# Fitting a minibinder to a DUF6993 domain

A protein surface that mixes exposed backbone, small polar residues, acidic groups and hydrophobic patches poses a problem of matching. A binder must replace the water it strips from polar groups with hydrogen bonds of its own, while covering the nonpolar parts closely. The target here, a DUF6993 domain-containing protein from Subtercola, offered such a surface across several strands and loops.

Target sequence: MPGGTAAENLAYFDYVNSQTISTAAAQNQTAGGVAFTSALRTGGFAIADMQVTPDITTVGVKADSIQFSVAMKGQCLVGQYGFGQYHSLVAPLLGTGKCLIGDTRAIDW

Starting minibinder, 88 residues: SIFLEANIDYEKGYAGFYFKDKNGQPIPQYQTFDSLDKVKKIALEIYKEYPDLKPYKAKPMSPSAGRYAVDKDGKLYKVDKDGNYIEV

Backbone model:
Amino acid sequence: MPGGTAAENLAYFDYVNSQTISTAAAQNQTAGGVAFTSALRTGGFAIADMQVTPDITTVGVKADSIQFSVAMKGQCLVGQYGFGQYHSLVAPLLGTGKCLIGDTRAIDW
Amino acid sequence: SIFLEANIDYEKGYAGFYFKDKNGQPIPQYQTFDSLDKVKKIALEIYKEYPDLKPYKAKPMSPSAGRYAVDKDGKLYKVDKDGNYIEV
Repeated sequence: MPGGTAAENLAYFDYVNSQTISTAAAQNQTAGGVAFTSALRTGGFAIADMQVTPDITTVGVKADSIQFSVAMKGQCLVGQYGFGQYHSLVAPLLGTGKCLIGDTRAIDW
Repeated sequence: SIFLEANIDYEKGYAGFYFKDKNGQPIPQYQTFDSLDKVKKIALEIYKEYPDLKPYKAKPMSPSAGRYAVDKDGKLYKVDKDGNYIEV
């Protein structure tokens, strides 16, 4: 279960997200924001601390890349999945008190 | 001048912004948009949150994406095939 700083939890964050990717791939699917945030919640991260970008663009097609984040003790775990590649980082909270810039979607699942 | 580069894909309705923080860490930013004003607003937020950002040249990820750049004042430029910035 996650505890401590964002940096201390980065490896676990990456493990959960890698499992999410692999699980979707085993079903011939590409993991989306619902899958990542749901798996992170099951892994013990709080939904209230998460942000995620939309899976579907303003013109109604699947986004080529998504970002998702967990705020932890003044830092951010940020994951990006797109173009067949997963990346993550630890960053300070933005001036807004959030982790992601731009539009995000409500997490109501 | 520093120019934050972006790929804008009108067919897919999203833009990717390409920069690194002051320590050289790439910061991924992909955003859906419905107008170029939205792209400019996002770029200005990036400049505000990352005042020491280090841009790098964006390469289109698909044939439908174009290369663009935004300066610190929110001015938008198209980047042509030779790398020239052309005010939009």

All structures and outcomes below were computational predictions, with no experiment behind them. Each mutant was made from, and compared with, the baseline, meaning the best design up to that point. Mutations were always in the binder.

## 1. Pro28→Ala, Gln31→Lys, Asp34→Glu

On the binder's third strand, Pro28 rested on target Gln80 and Leu89, while Gln31 hydrogen-bonded to the backbone of target Ile101 and Asp103. Loop residue Asp34 grazed target Thr58. The mutant was expected to be a much weaker binder. No reliable complex emerged, so the damage could not be traced to any one mutation.

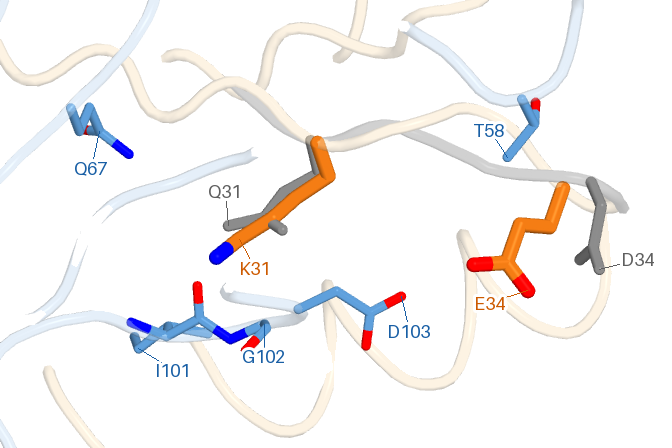
Gln31→Lys and Asp34→Glu overlaid on the baseline pose near target Thr58 and Ile101 to Asp103, with old side chains gray, new ones orange and target residues blue. Here and below, any dashes link polar atoms that lie close in one sampled model; a bond that most other predictions lack is treated as absent in the text.

## 2. Gln31→Lys, Thr32→Lys, Glu45→Lys

Besides Gln31, this mutant replaced its neighbor Thr32, which lay against target Thr57, and Glu45, which touched target Ile101 from the first helix. The combination was predicted to be highly deleterious, and its placement on the target was uncertain. Long, positively charged side chains may have been hard to accommodate against these uncharged target residues.

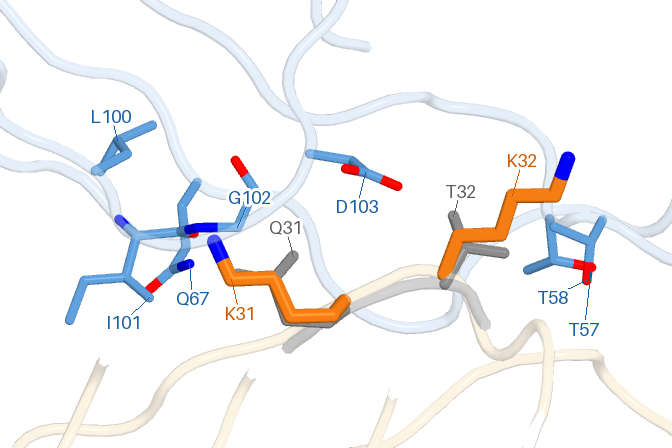
Thr32→Lys and Gln31→Lys overlaid on the baseline pose, with target Thr57, Thr58 and Leu100 to Asp103.

## 3. Gln25→Glu, Pro28→Phe, Gln31→Ala

All these positions lay on the third strand, where Gln25 and Pro28 shared target Leu89 and Gln31 reached the Ile101 loop. The mutations were expected to hurt binding. Glu25 made no lasting contact, and Ala31 only brushed target Gly102 and Asp103. Phe28 kept Gln80 and formed a backbone hydrogen bond to target Gln67, but left Leu89. Uncovering that leucine may have outweighed the new bonds, which included one from binder Gln29 to the Ile101 backbone.

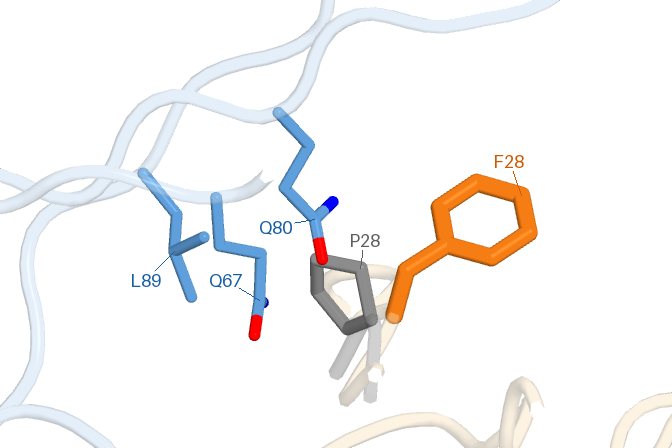
Pro28→Phe beside target Gln67, Gln80 and Leu89.

## 4. Glu11→Pro, Tyr30→Lys

Loop residue Glu11 barely reached target Val59, whereas Tyr30, on the third strand, lay across target Ser65 and Gln80. A weaker binder was predicted. Pro11 remained peripheral, and Lys30 traded the tyrosine's contacts for packing and a backbone hydrogen bond with target Gln67. Binder Lys12 also stopped packing against target Asp64. Lysine may have covered the strand surface poorly, or proline may have distorted the loop carrying Lys12.

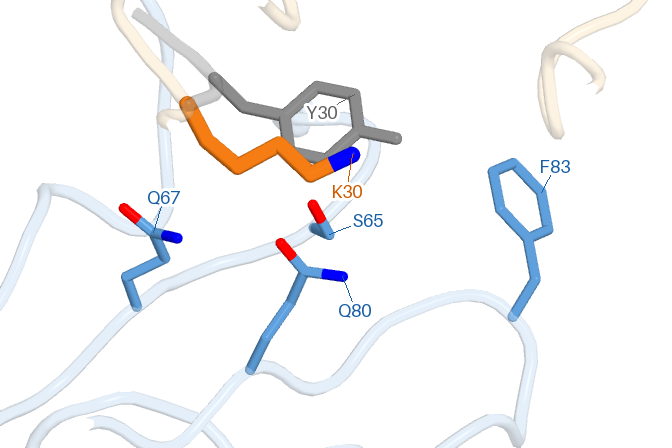
Tyr30→Lys with target Ser65, Gln67, Gln80 and Phe83.

## 5. Tyr10→Met, Tyr14→Glu, Ile42→Leu

Tyr14, on the second strand, packed against target Thr57 and Asp64 and hydrogen-bonded to the latter. Tyr10 in a loop and Ile42 in the first helix only skimmed target Val59 and Ile101, respectively. This set was predicted to be beneficial and became the baseline.

Glu14 kept the packing and bonded to the Asp64 backbone, despite bringing like charges together. Binder Lys12, already salt-bridged to Asp64, may have eased the repulsion. Met10 had no steady contact, and Leu42 stayed marginal. Elsewhere, binder Gln25 bonded to the backbone of target Val90 and the Tyr30 backbone to target Gln67, although Ile46 lost touch with Ile101. Better seating of the third strand plausibly contributed.

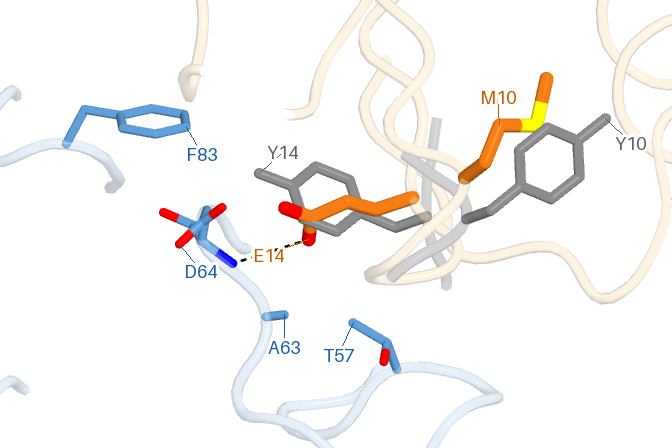
Tyr14→Glu and Tyr10→Met near target Thr57, Ala63, Asp64 and Phe83.

## 6. Tyr18→Ile, Leu42→Ile

Tyr18, on the second strand, had no persistent target contact, and Leu42 sat at the fringe of target Ile101 and Gly102. The mutant was expected to be a stronger binder, so both mutations were carried forward.

The restored Ile42 packed on Ile101, as did binder Ile46. Binder Gln29 took over from Gln31 in bonding to the Ile101 backbone, and Tyr30 settled against target Gln67. Closer hydrophobic cover of Ile101 was a possible explanation. Ile18 remained off the interface, so any effect it had was probably indirect.

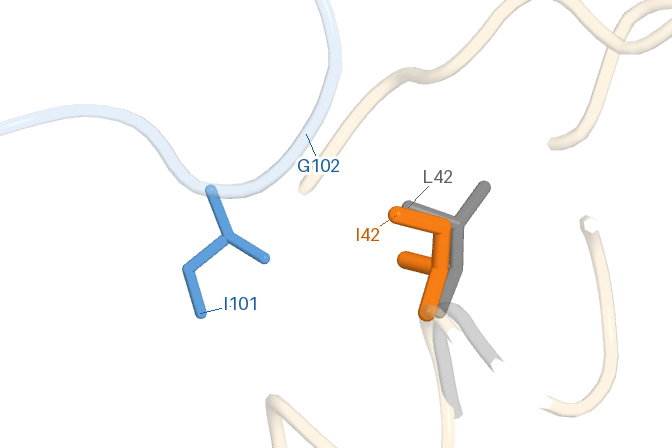
Leu42→Ile next to target Ile101 and Gly102.

## 7. Glu11→Leu, Glu14→Asn

Glu11 lay at the edge of target Val59, and Glu14 held Thr57 and the Asp64 backbone. Replacing them was predicted to be severely damaging. Leu11 added no real contact. Asn14 hydrogen-bonded to Asp64 but no longer packed on it or on Thr57, and binder Ile42 slipped off Ile101. The shorter side chain may have lost more in fit than it gained by removing a charge clash.

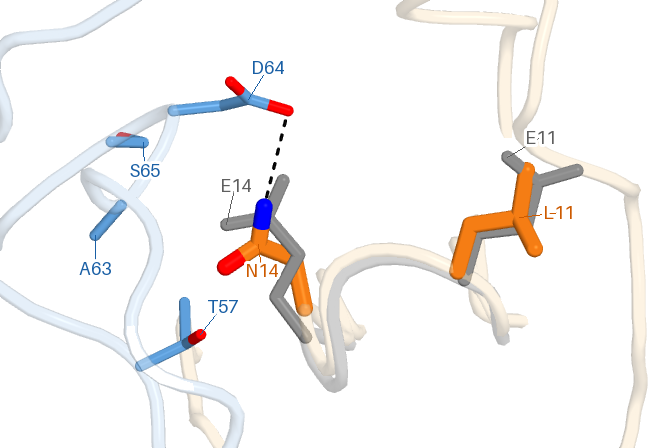
Glu14→Asn and Glu11→Leu with target Thr57, Ala63, Asp64 and Ser65.

## 8. Gln29→Asp, Asp34→Glu

Gln29, on the third strand, lay against target Ile101 and bonded to its backbone, while Asp34 now rested on target Thr58. The pair was expected to hurt considerably. Glu34 kept its contact, but Asp29 abandoned Ile101 and only grazed target Gln67 and Gln80. Binder Gln25 also lost its bond to Val90. Aspartate is shorter than glutamine and has no side-chain hydrogen-bond donor, which could explain its failure to hold the Ile101 backbone.

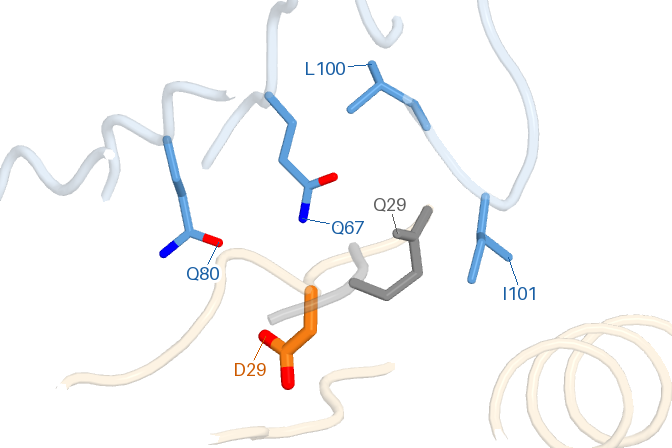
Gln29→Asp among target Gln67, Gln80, Leu100 and Ile101.

## 9. Lys12→Pro, Phe33→His, Asp34→Gln

Loop residue Lys12 formed a salt bridge with target Asp64, packed on Val61 and bonded through its backbone to Thr57. Phe33 made a backbone bond to target Thr58, which Asp34 also touched. The prediction was for a far weaker binder, with no dependable pose. Proline has neither a positive charge nor a backbone NH, making it a likely culprit, though the other mutations could have contributed.

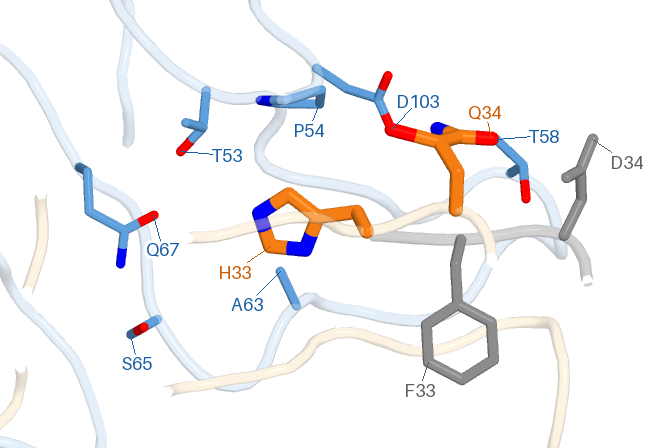
Phe33→His and Asp34→Gln near target Thr53, Pro54, Thr58 and Ser65.

## 10. Gln25→Leu, Tyr30→Glu, Met61→Pro

Gln25 touched target Leu89 and bonded to the Val90 backbone. Tyr30 covered target Thr53, Ser65 and Gln67, and Met61 reached target Phe83 from a loop. Together the mutations were predicted to be strongly deleterious. Pro61 still met Phe83, and Glu30 retained Ser65 and Gln67 but not Thr53. Leu25, unable to form side-chain hydrogen bonds, left the interface, and binder Pro28 came off Leu89. Those losses, along with partial burial of a charge at position 30, probably mattered.

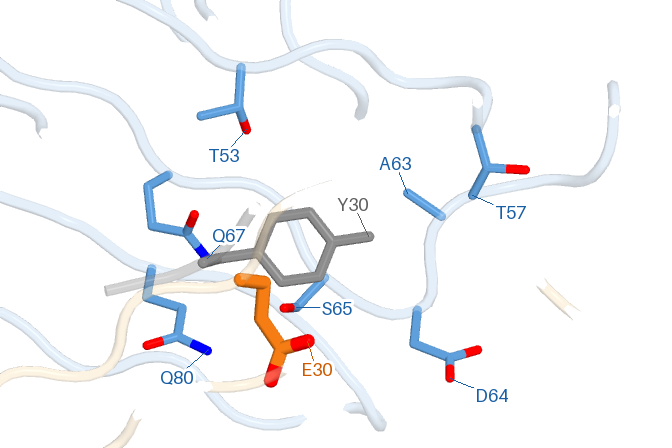
Tyr30→Glu with target Thr53, Ser65, Gln67 and Gln80 among the surrounding residues.

## 11. Glu14→Lys, Glu49→Met

Glu14 sat against target Thr57 and Asp64. Glu49, in the first helix, lay on target Leu94 and Ile101 and hydrogen-bonded to the Gly95 backbone. The mutant was expected to be a much weaker binder, and no convincing complex was found. Lysine might have complemented Asp64, but neither new side chain could replace a carboxylate as a strong acceptor for a backbone NH.

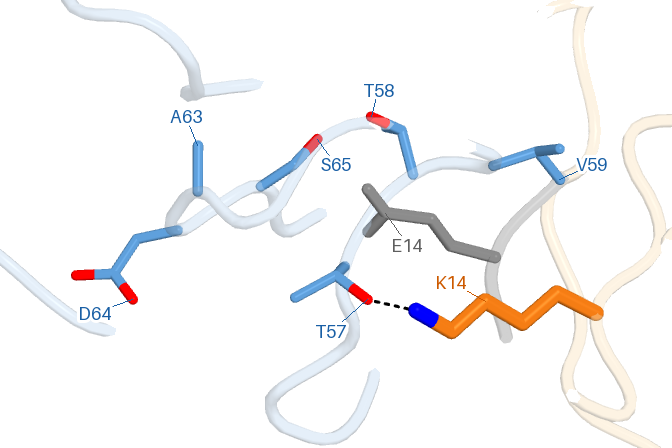
Glu14→Lys near target Thr57 to Val59 and Ala63 to Ser65.

## 12. Asp34→Asn, Ile46→Asp, Tyr50→His

Asp34 contacted target Thr58, helix residue Ile46 contacted Ile101, and loop residue Tyr50 contacted Leu94. These mutations were predicted to be very damaging, leaving the binding mode unresolved. Putting a charge and a smaller, more polar ring against the hydrophobic Ile101 and Leu94 was a plausible cause.

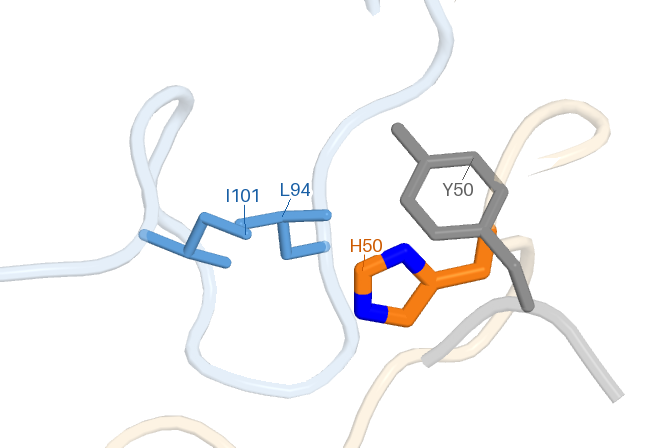
Tyr50→His beside target Leu94 and Ile101.

## 13. Glu11→Arg, Ile46→Met

Glu11 had only a glancing contact with target Val59, while Ile46 packed on target Ile101. The changes were expected to hurt binding badly. Arg11 stayed marginal, Met46 kept the packing, and binder Tyr50 joined it on Ile101. However, binder Gln29 lost Ile101 and Gln25 lost the Val90 backbone. The mutated residues' own contacts did not explain the drop, though a shift of the third strand might.

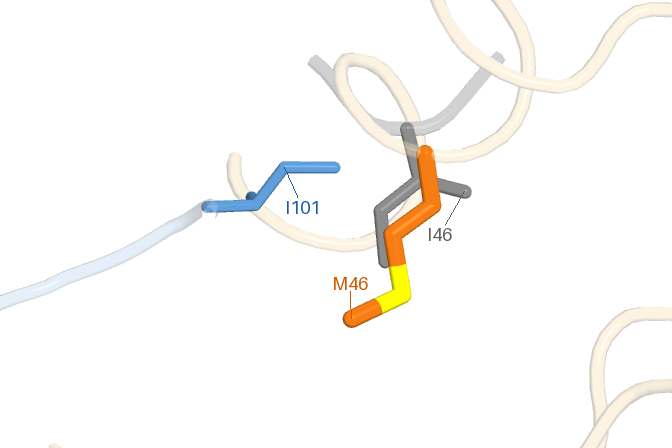
Ile46→Met against target Ile101.

## 14. Lys38→Met, Glu49→Gln

In the first helix, Lys38 formed a salt bridge with target Asp103, and Glu49 bonded to the backbone of target Gly95. Neutralizing both was predicted to be highly deleterious, and the mutant could not be placed with confidence. Methionine cannot form the salt bridge, and glutamine is a weaker hydrogen-bond acceptor than glutamate. Either loss could have loosened the helix from the target.

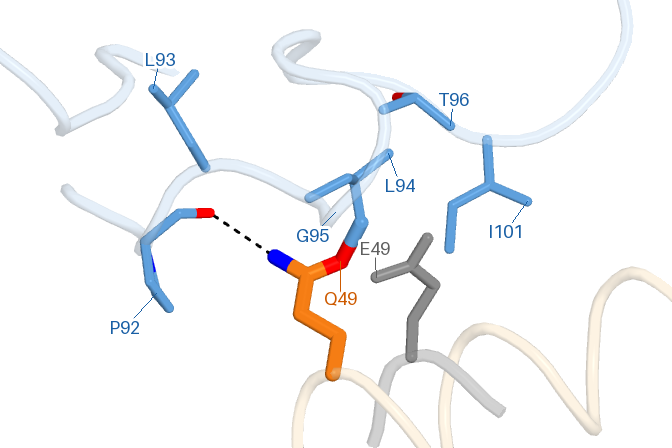
Glu49→Gln alongside target Pro92 to Thr96 and Ile101.

## 15. Tyr30→Leu, Gln31→Ala

Tyr30 lay over target Thr53, Ser65 and Gln67, with a backbone bond to Gln67. Gln31 touched target Gly102 and bonded to the Asp103 backbone. This mutant was predicted to be advantageous and became the baseline.

Leu30 kept the backbone bond and packed against target Ser65, Ile66, Gln67 and Gln80, while Ala31 merely brushed Gly102. Binder Lys12 and Glu14 gained packing on target Asp64 and Ala63, respectively, although Ile42 left Ile101. A compact, nonpolar leucine may have let the strand sit closer. Ala31 had also appeared in the less favorable mutant 3, which pointed toward Leu30 without isolating it.

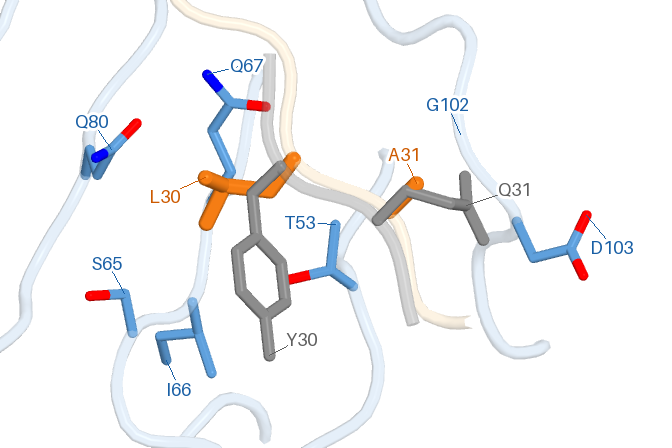
Tyr30→Leu and Gln31→Ala with target Ser65 to Gln67, Gln80, Gly102 and Asp103.

## 16. Pro28→Tyr, Glu49→Gln, Tyr50→Gly

Pro28 rested on target Leu89 and made a backbone bond to Gln67. Glu49 held the Gly95 backbone and, with Tyr50, covered target Leu94. A far weaker binder was expected, and no credible pose was obtained. Glycine offered no side chain for Leu94, and glutamine may have weakened the Gly95 bond. Every mutant that replaced Glu49 lacked a reliable pose, though each carried other mutations.

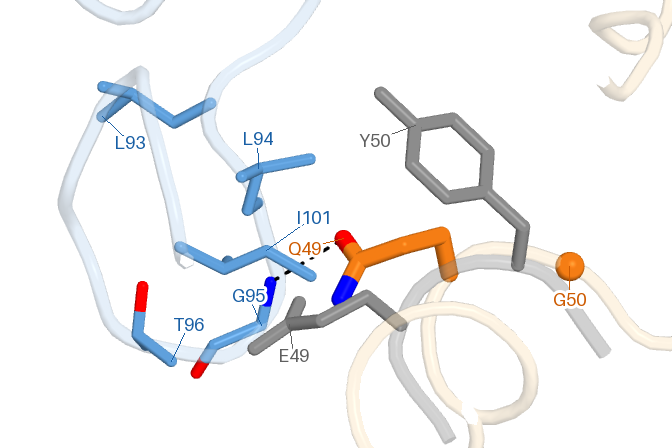
Glu49→Gln and Tyr50→Gly near target Leu93 to Thr96 and Ile101.

## The best design and what the target wants

Mutant 15 was the best overall and was predicted to be a much stronger binder than the start, with a confidently modelled interface. It carried Tyr10→Met, Tyr14→Glu, Tyr18→Ile, Tyr30→Leu and Gln31→Ala, with position 42 back at isoleucine.

Final sequence: SIFLEANIDMEKGEAGFIFKDKNGQPIPQLATFDSLDKVKKIALEIYKEYPDLKPYKAKPMSPSAGRYAVDKDGKLYKVDKDGNYIEV

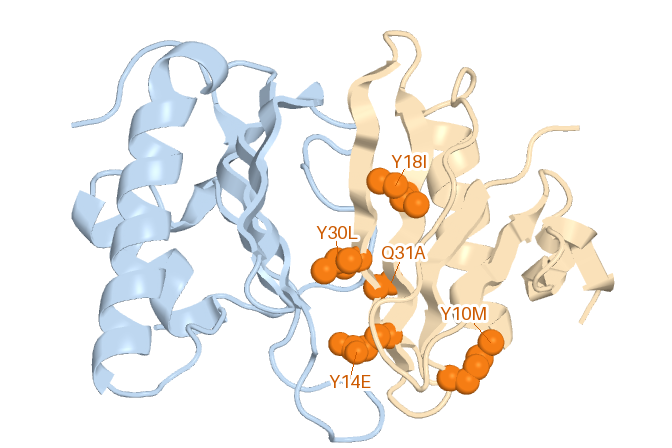
The final complex, with the target pale blue, the binder pale orange and side chains that differ from the start as orange spheres.

The predictions favored a binder strand held by backbone hydrogen bonds, from positions 28 and 30 to target Gln67 and from positions 32 to 34 around target Thr58. Along it, they favored proline at 28 against Leu89, leucine at 30, and glutamines at 25 and 29 to reach the Val90 and Ile101 backbone. Alanine sufficed at 31.

On one flank, the preferred arrangement covered target Leu94 and Ile101 with binder Ile46 and Tyr50, while Glu49 bonded to the Gly95 backbone and Lys38 paired with Asp103. On the other, binder Lys12 paired with target Asp64, and Glu14 packed on Thr57 while bonding to the Asp64 backbone. Binder Met61 and Ser62 covered target Phe83.

The predictions disfavored mutants with new charges at positions 29 to 32, polar replacements over the hydrophobic patch, or the loss of either salt-bridging lysine or Glu49. Mutants that altered Glu11 or Asp34 also consistently fared worse, for reasons the contacts left unclear. Because mutations always came in groups, these preferences applied more firmly to combinations than to single residues.